Fitting a minibinder to a single-stranded DNA-binding protein

Let's begin with the surface the binder covers: a patch of beta strands and loops on a single-stranded DNA-binding protein from Alphaproteobacteria. One stretch offers a valine among charged and polar neighbours, another a phenylalanine beside a threonine, and another a tyrosine near a lysine. Against this patch lies a helical minibinder of 69 residues.

Here is the target: MIDNATFQIIGRIGNINTSDKVTRISLATDRPVKGEQDNWTTKTNWLSVTVFNEALRKRLKNSKVGKKGNKLIVQGSLQENNYEKNGETIYTTNLVAQDFDVIAFTSDSK

And here is the starting binder: SEEDRIYRLILFFMNIPDHEGDEALNKAFWSLMDKADEYSAEELYQKILEALGKDSEDYEALKKWWKNQ

This is the structural model for those sequences.
Amino acid sequence: MIDNATFQIIGRIGNINTSDKVTRISLATDRPVKGEQDNWTTKTNWLSVTVFNEALRKRLKNSKVGKKGNKLIVQGSLQENNYEKNGETIYTTNLVAQDFDVIAFTSDSK
Amino acid sequence: SEEDRIYRLILFFMNIPDHEGDEALNKAFWSLMDKADEYSAEELYQKILEALGKDSEDYEALKKWWKNQ
């Protein structure tokens, strides 16, 4: 079977919230966009990644690893969690981490 | 499974605080997550209902959603 719903994100840590059960990482990814008159600008996508795995959460508690500005590569699964509210279907897609690595440490240690 | 139900509950609640921009509810969420290992899936569901409160639009949404889990 080749059914698969996975993601890979390379981005910088913006915000990180942790607990004894779950960690949420906000990752910033920049992409170029073409504006008027062939001008190029940058748009930042903010993507929330959820981490349940205890070993990954423990690594992220290390202040050198889970540090704002660090560049991560994150791999994981896409999970739907749709629900009904006020007669409408609210569509949600959660990004759940399966692994990550730090591919660049921030130089913001001064 | 029990673990899967717990994870889906956590994801449900996590989306609600951020979606509504409710700082107090978000703080309640993270406080609850530090104790989540003490609860079964049903107990965690009840704790989330308590945090939302009966006046929340998400209270009935959660109850409806939970019945299908």
């Amino acid at each position: 079977m080749i059914d698969n719903a996975t993601f890979q994100i390379i981005g910088r840590i913006g915000n990180i919230n942790t607990s004894d059960k779950v960690t949420r990482i906000s990752l910033a990814t920049d992409r170029p966009v073409k504006g008027e008159q062939d001008n190029w600008t940058t748009k930042t996508n903010w993507l929330s990644v959820t981490v349940f795995n205890e070993a990954l959460r423990k690594r992220l508690k290390n202040s050198k690893v889970g540090k704002k500005g660090n560049k991560l590569i994150v791999q994981g699964s896409l999970q739907e969690n749709n629900y009904e509210k006020n007669g409408e279907t609210i569509y949600t897609t959660n990004l759940v981490a399966q692994d990550f690595d730090v591919i660049a440490f921030t130089s913001d240690s001064k | 499974s029990e673990e899967d139900r717990i994870y889906r509950l956590i994801l449900f609640f996590m989306n609600i605080p951020d979606h509504e921009g409710d700082e107090a509810l978000n703080k309640a969420f993270w406080s609850l997550m530090d104790k989540a290992d003490e609860y079964s899936a049903e107990e965690l569901y009840q704790k989330i209902l308590e945090a939302l409160g009966k006046d929340s639009e998400d209270y009935e949404a959660l109850k409806k959603w939970w019945k299908n889990q």

The binder's first helix lies across target Val22, Thr50 and Phe52. Its second helix follows the target from Asn17 to Arg24, and its fourth meets target Tyr83 and Lys85. All the structures and effects on binding are a model's predictions, plausible but unmeasured. At each step, a script mutates the best design so far, which I'll call the baseline, and only an improvement is carried forward.

With I16F introduced, the binder's predicted affinity for the target holds steady. Ile16, in a binder loop, only grazes target Tyr83, whereas phenylalanine rests against it. Binder Phe12 and Trp65 pick up contacts with target Asn81, while binder Arg8 loses its backbone hydrogen bond to that residue. Perhaps the gains and the loss cancel. We keep isoleucine.

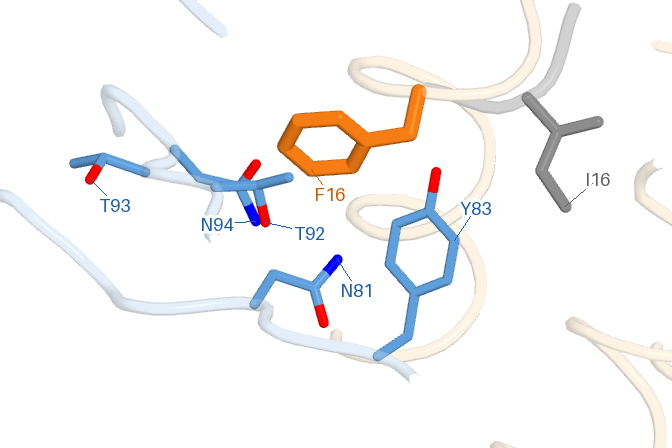
Here is I16F near target Asn81, Tyr83 and Asn94, with the old side chain gray, the new one orange and the target's residues blue. In every panel, a dashed line is a polar contact in that particular model; a bond that most other predictions lack is treated as absent in the text.

Introduce M14Y and A61G together, and what you get is a large decline in computed binding. In the first helix, Met14 lies against target Val22 and Arg24, and its backbone hydrogen-bonds to that arginine. Tyrosine keeps only the packing on Arg24. In the fourth helix, glycine gives up alanine's contacts with target Tyr83 and Lys85, and may also loosen the helix. Either mutation could be responsible, and neither stays.

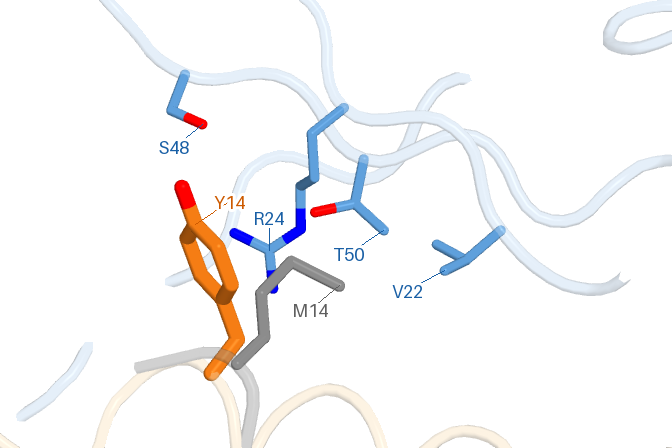
M14Y appears beside target Val22, Arg24, Ser48 and Thr50.

With R8H and M33E in place, predicted binding is far weaker than for the baseline. Arg8, in the first helix, starts with its backbone bonded to target Asn81, and Met33, in the second, touches target Val22. The variant cannot be placed reliably on the target, so we have no new contacts to read. A carboxylate beside valine is plausibly costly, but we can't separate that from the histidine's effect. Both are dropped.

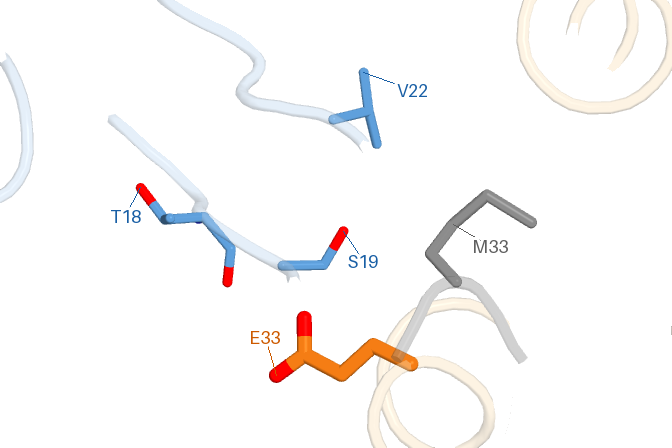
This is M33E, with target Thr18, Ser19 and Val22.

The A61T variant is predicted to bind about as well as the baseline. Threonine, in the fourth helix, keeps alanine's contact with target Tyr83 and lets go of target Lys85. There seems to be room for a slightly larger side chain, but its hydroxyl finds no partner on the target. Alanine remains.

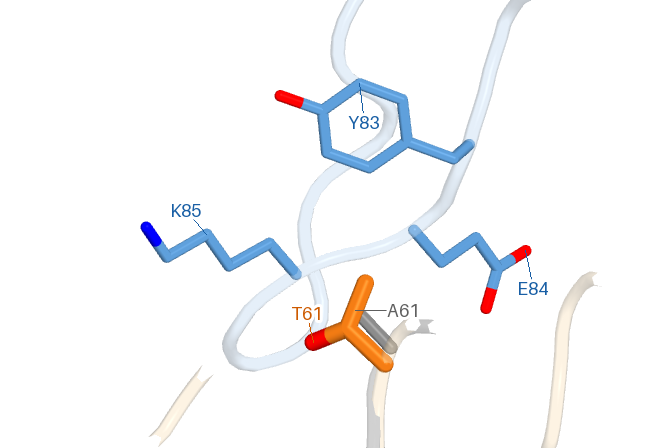
A61T is drawn with target Tyr83, Glu84 and Lys85.

With A61Y introduced at the same position, the modelled affinity falls. Tyrosine reaches along target Glu84, Lys85 and Asn86, even hydrogen-bonding to the asparagine, but it leaves target Tyr83. Alanine and threonine both touch that ring, which suggests that a compact fit against it is worth more than these new contacts. Again we keep alanine.

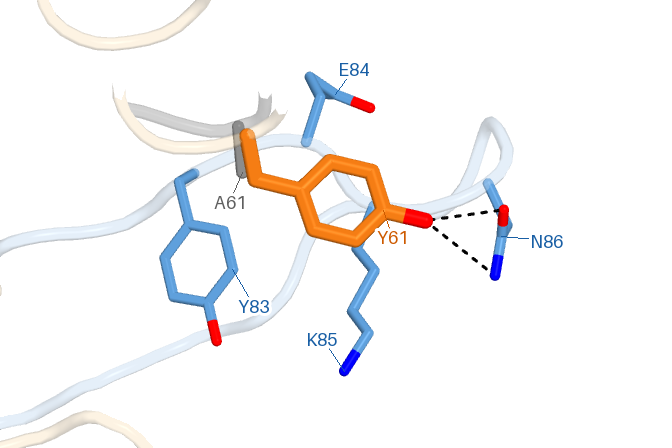
A61Y is shown alongside the target stretch from Tyr83 to Asn86.

Introduce W30F, and you get no real shift in predicted binding. Trp30, in the second helix, spreads over target Asn17, Thr18, Ser19, Val22 and Arg24. Phenylalanine covers the same ground except for Thr18, and among other adjustments, binder Asn26 gains a hydrogen bond to target Arg24. A smaller aromatic ring apparently does much the same job, and the baseline stands.

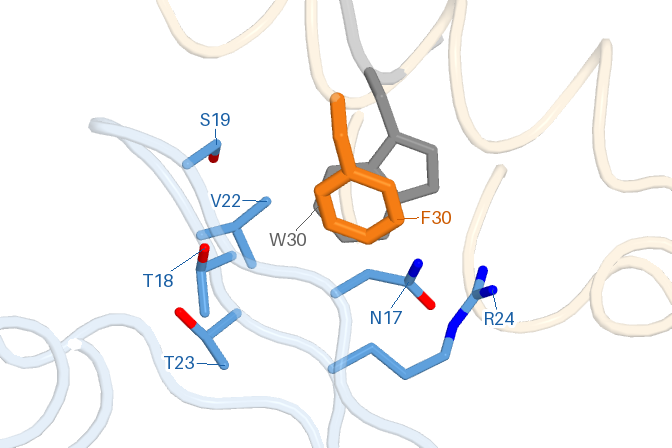
Here we see W30F with target Asn17, Thr18, Ser19, Val22 and Arg24.

With L11N in place, computed binding is much weaker than for the baseline. Leu11 projects from the first helix onto target Thr50, Phe52 and Asn94. With asparagine there, no dependable arrangement of the complex emerges. The side chains are similar in size, so the likely trouble is putting a polar amide where a hydrocarbon meets the phenylalanine ring. Leucine stays.

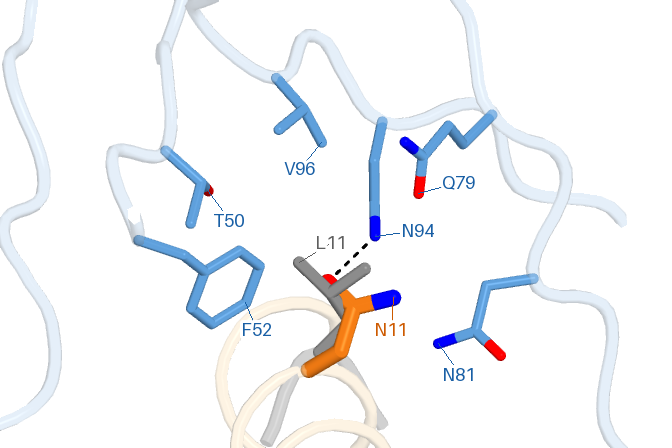
L11N is pictured among target Thr50, Phe52, Asn81 and Asn94.

The D34Y variant is expected to bind less avidly than the baseline. Asp34, in the second helix, touches target Ser19 and hydrogen-bonds to the backbone of target Asp20, despite their like charges. Tyrosine keeps the serine contact but bonds to the backbone of target Thr18 instead, and binder Trp30 loses touch with that threonine. The original arrangement may be worth more than relief from the repulsion, so aspartate remains.

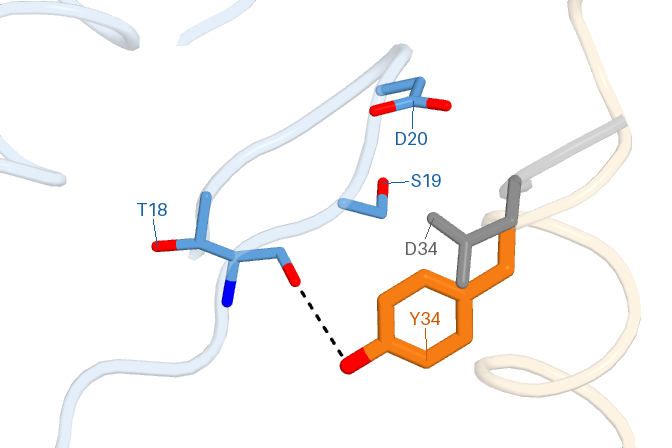
This view shows D34Y with target Thr18, Ser19 and Asp20.

With E57A introduced, predicted affinity stays about level. Glu57 sits in a binder loop against target Lys85, and alanine maintains that contact. You might expect the charge to matter beside a lysine, but in this baseline the glutamate makes no salt bridge to it, which may be why so little changes. The mutation is not kept.

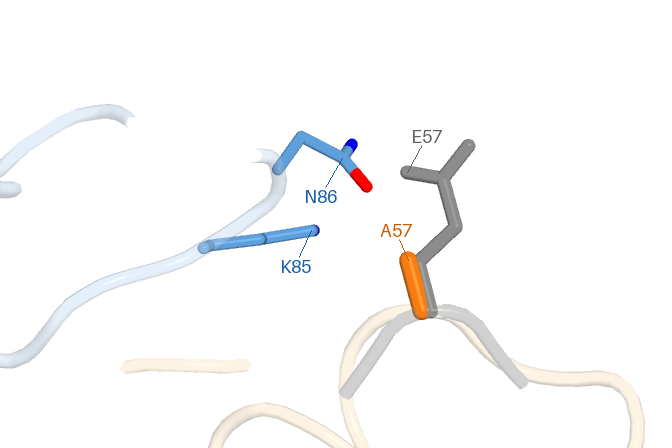
E57A appears next to target Lys85 and Asn86.

Introduce L11V with D37Q, and the result is a steep decline in modelled binding. In the first helix, valine holds on to target Phe52 and Asn94 but trades Thr50 for Asn81. In the second, Asp37's salt bridge to target Lys21 gives way to a glutamine that hardly meets that loop. Binder Asp34 also loses its hold on target Ser19 and Asp20. The loosened loop contacts are a plausible cause, though this pair alone can't settle it. We discard both.

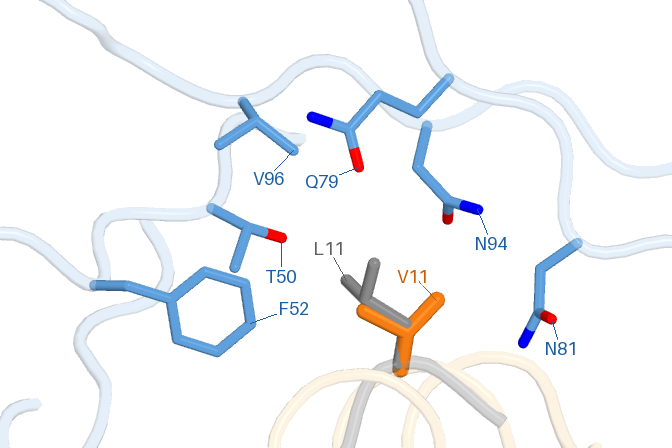
L11V is drawn among target Thr50, Phe52, Asn81 and Asn94.

With M33A in place, binding is predicted to be far weaker than for the baseline. Methionine reaches from the second helix to target Val22, while alanine merely brushes that valine and neighbouring Lys21. New contacts between binder Trp65 and target Asn81 don't make up the difference. A long nonpolar side chain seems necessary to fill this space, and we retain methionine.

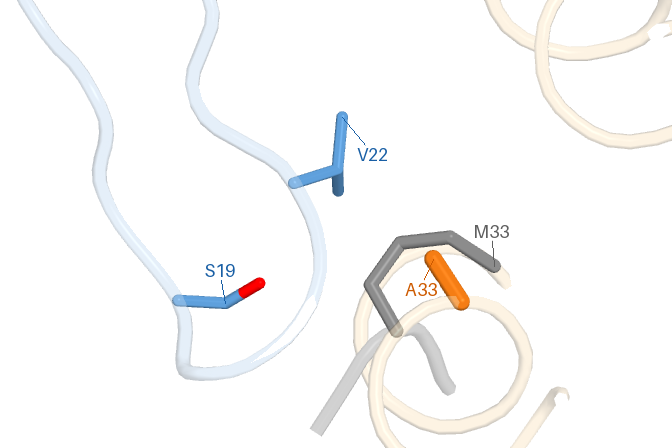
Here is M33A beside target Ser19 and Val22.

The variant carrying Y7E and W65F is predicted to bind more avidly than the baseline. In the first helix, glutamate lies against target Phe52, as tyrosine does before it. In the fourth, phenylalanine keeps tryptophan's contact with target Tyr83 and adds target Asn81, which binder Leu11 now touches too. The smaller ring may let the surfaces settle together, but we can't credit either mutation alone. Both enter the new baseline.

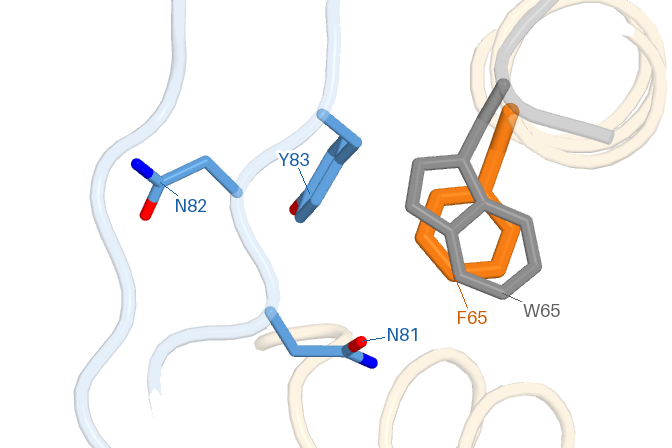
W65F is shown with target Asn81, Asn82 and Tyr83.

With D37N introduced, the computed affinity rises. Aspartate's salt bridge to target Lys21 is replaced by hydrogen bonds to that lysine and to the backbone of target Asp20. Binder Ile10 also comes into contact with the lysine. Asparagine can donate as well as accept hydrogen bonds, and it removes a negative charge near the target's aspartate. Glutamine offers the same chemistry but scarcely engages the loop in the earlier pair, so length may matter too. Asn37 joins the baseline.

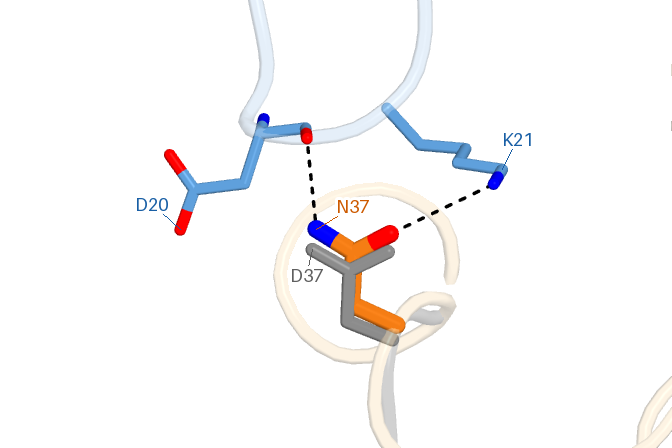
This is D37N beside target Asp20 and Lys21.

Introduce L11H and D34S, and you get a decline in predicted binding. Histidine keeps leucine's packing on target Thr50, Phe52 and Asn94 and adds hydrogen bonds to Thr50 and Asn94, though it leaves Asn81. Serine, meanwhile, has no lasting contact, giving up aspartate's hold on target Ser19 and Asp20. The cost could lie in that loss, in burying a polar ring, or in both. Neither mutation goes forward.

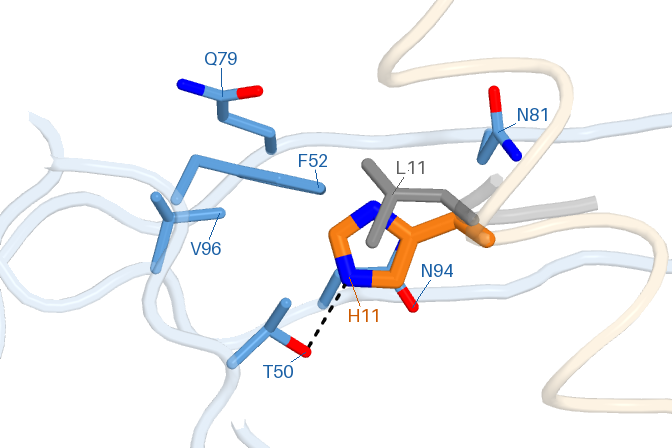
L11H appears with target Thr50, Phe52, Asn81 and Asn94.

With S40T in place, modelled binding is about the same as for the baseline. This position lies in a binder loop, where neither serine nor threonine keeps in touch with the target. An extra methyl group presumably has little to act on, and we leave serine there.

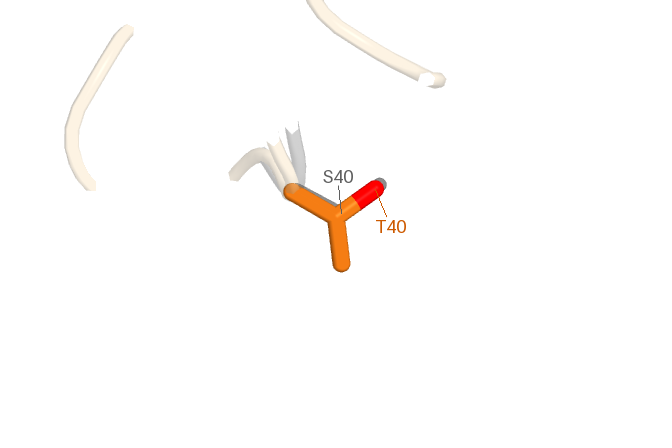
S40T is shown with no target residue close enough to be drawn.

The L11V variant, this time with no accompanying mutation, is expected to bind about as well as the baseline. Valine retains target Phe52, Asn81 and Asn94 but loses Thr50, while binder Met14 slips off target Val22. A shorter nonpolar side chain seems tolerable. That points toward D37Q as the trouble in the earlier pair, although the baseline has changed since then. We keep leucine.

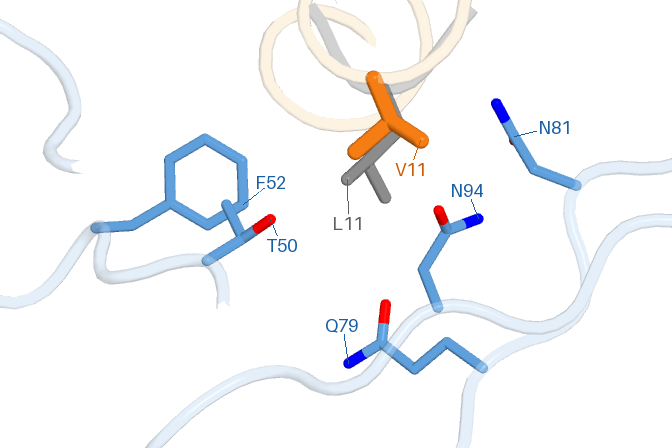
Here L11V is pictured with target Thr50, Phe52, Gln79, Asn81 and Asn94.

With I10Y introduced, predicted affinity falls sharply. Ile10, in the first helix, fits against target Lys21, Val22 and Phe52. Tyrosine exchanges the lysine for target Thr50, and binder Asn37 loses its hydrogen bond to the backbone of target Asp20. My reading is that the bulky ring may nudge this target loop out of position. Isoleucine stays.

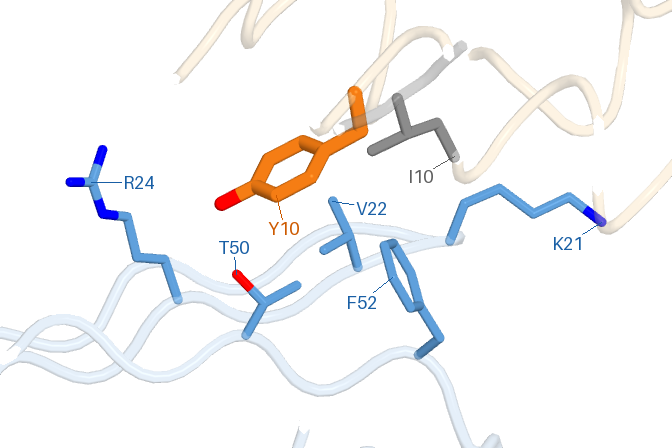
I10Y is drawn among target Lys21, Val22, Thr50 and Phe52.

Introduce D58Y, and what you get is an improvement in computed binding. Asp58, in the fourth helix, forms a salt bridge with target Lys85. Tyrosine instead lies against both that lysine and target Tyr83, and binder Glu57 comes to rest on the lysine too. A ring covering an aromatic neighbour and the lysine's hydrocarbon stem may be worth more than an ion pair competing with water. Tyr58 enters the baseline.

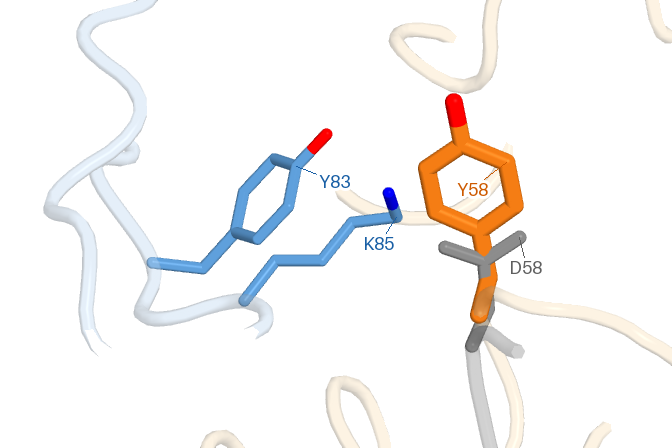
This view shows D58Y with target Tyr83 and Lys85.

With W30S and F65L in place, predicted binding is far weaker than for the baseline. Serine abandons tryptophan's whole footprint, including target Val22 and Arg24. Leucine only skims target Asn82 and Tyr83, where phenylalanine sits against Asn81 and Tyr83. Binder Asp34 also loses target Ser19 and Asp20, and binder Glu3 loses a salt bridge to target Lys21. Removing the rings probably loosens both sides of the interface, though we can't apportion the damage. Both mutations are dropped.

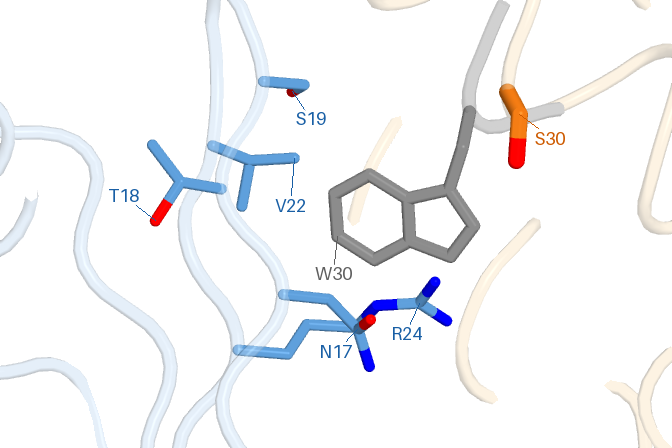
W30S is shown with target Asn17, Thr18, Ser19, Val22 and Arg24.

So the best design overall carries Y7E, D37N, D58Y and W65F. It is predicted to bind far better than the starting binder, and its interface is modelled with confidence.

Here is its sequence: SEEDRIERLILFFMNIPDHEGDEALNKAFWSLMDKANEYSAEELYQKILEALGKDSEYYEALKKFWKNQ

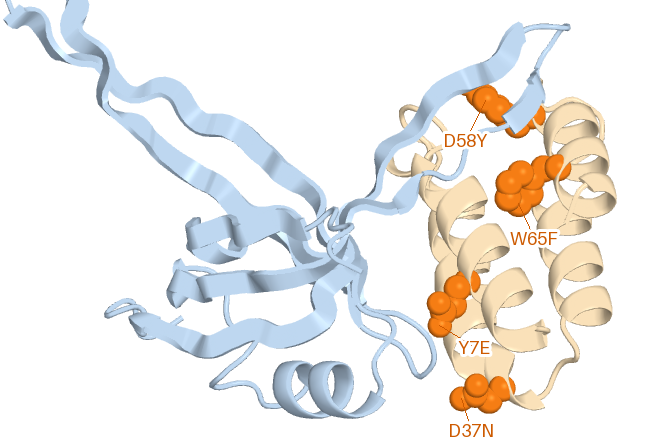
The whole final complex has the target in pale blue and the binder in pale orange, with side chains that differ from the start as orange spheres.

What, then, does this target want from a binder? Around target Val22 and Phe52, the predictions favor nonpolar side chains of fitting size: isoleucine at binder position 10, leucine or valine at 11, and methionine at 33 and probably at 14. At binder position 30, either tryptophan or phenylalanine serves to cover the stretch from target Asn17 to Arg24.

At the target's Asp20 and Lys21 loop, they favor short polar side chains that hydrogen-bond to the backbone, as binder Asp34 and Asn37 do. Around target Tyr83, they favor aromatic packing from binder Tyr58, with a small residue at position 61. Binder Phe65 fits that picture, although its benefit is seen only together with Glu7.

And they argue against a bulky tyrosine at binder positions 10, 34 or 61, an asparagine at 11, trimming Met33 to alanine, or removing the rings at 30 and 65 together. New hydrogen bonds alone are no guarantee: the designs predicted to bind better add their contacts while keeping both the nonpolar centre and the hold on the target's loop.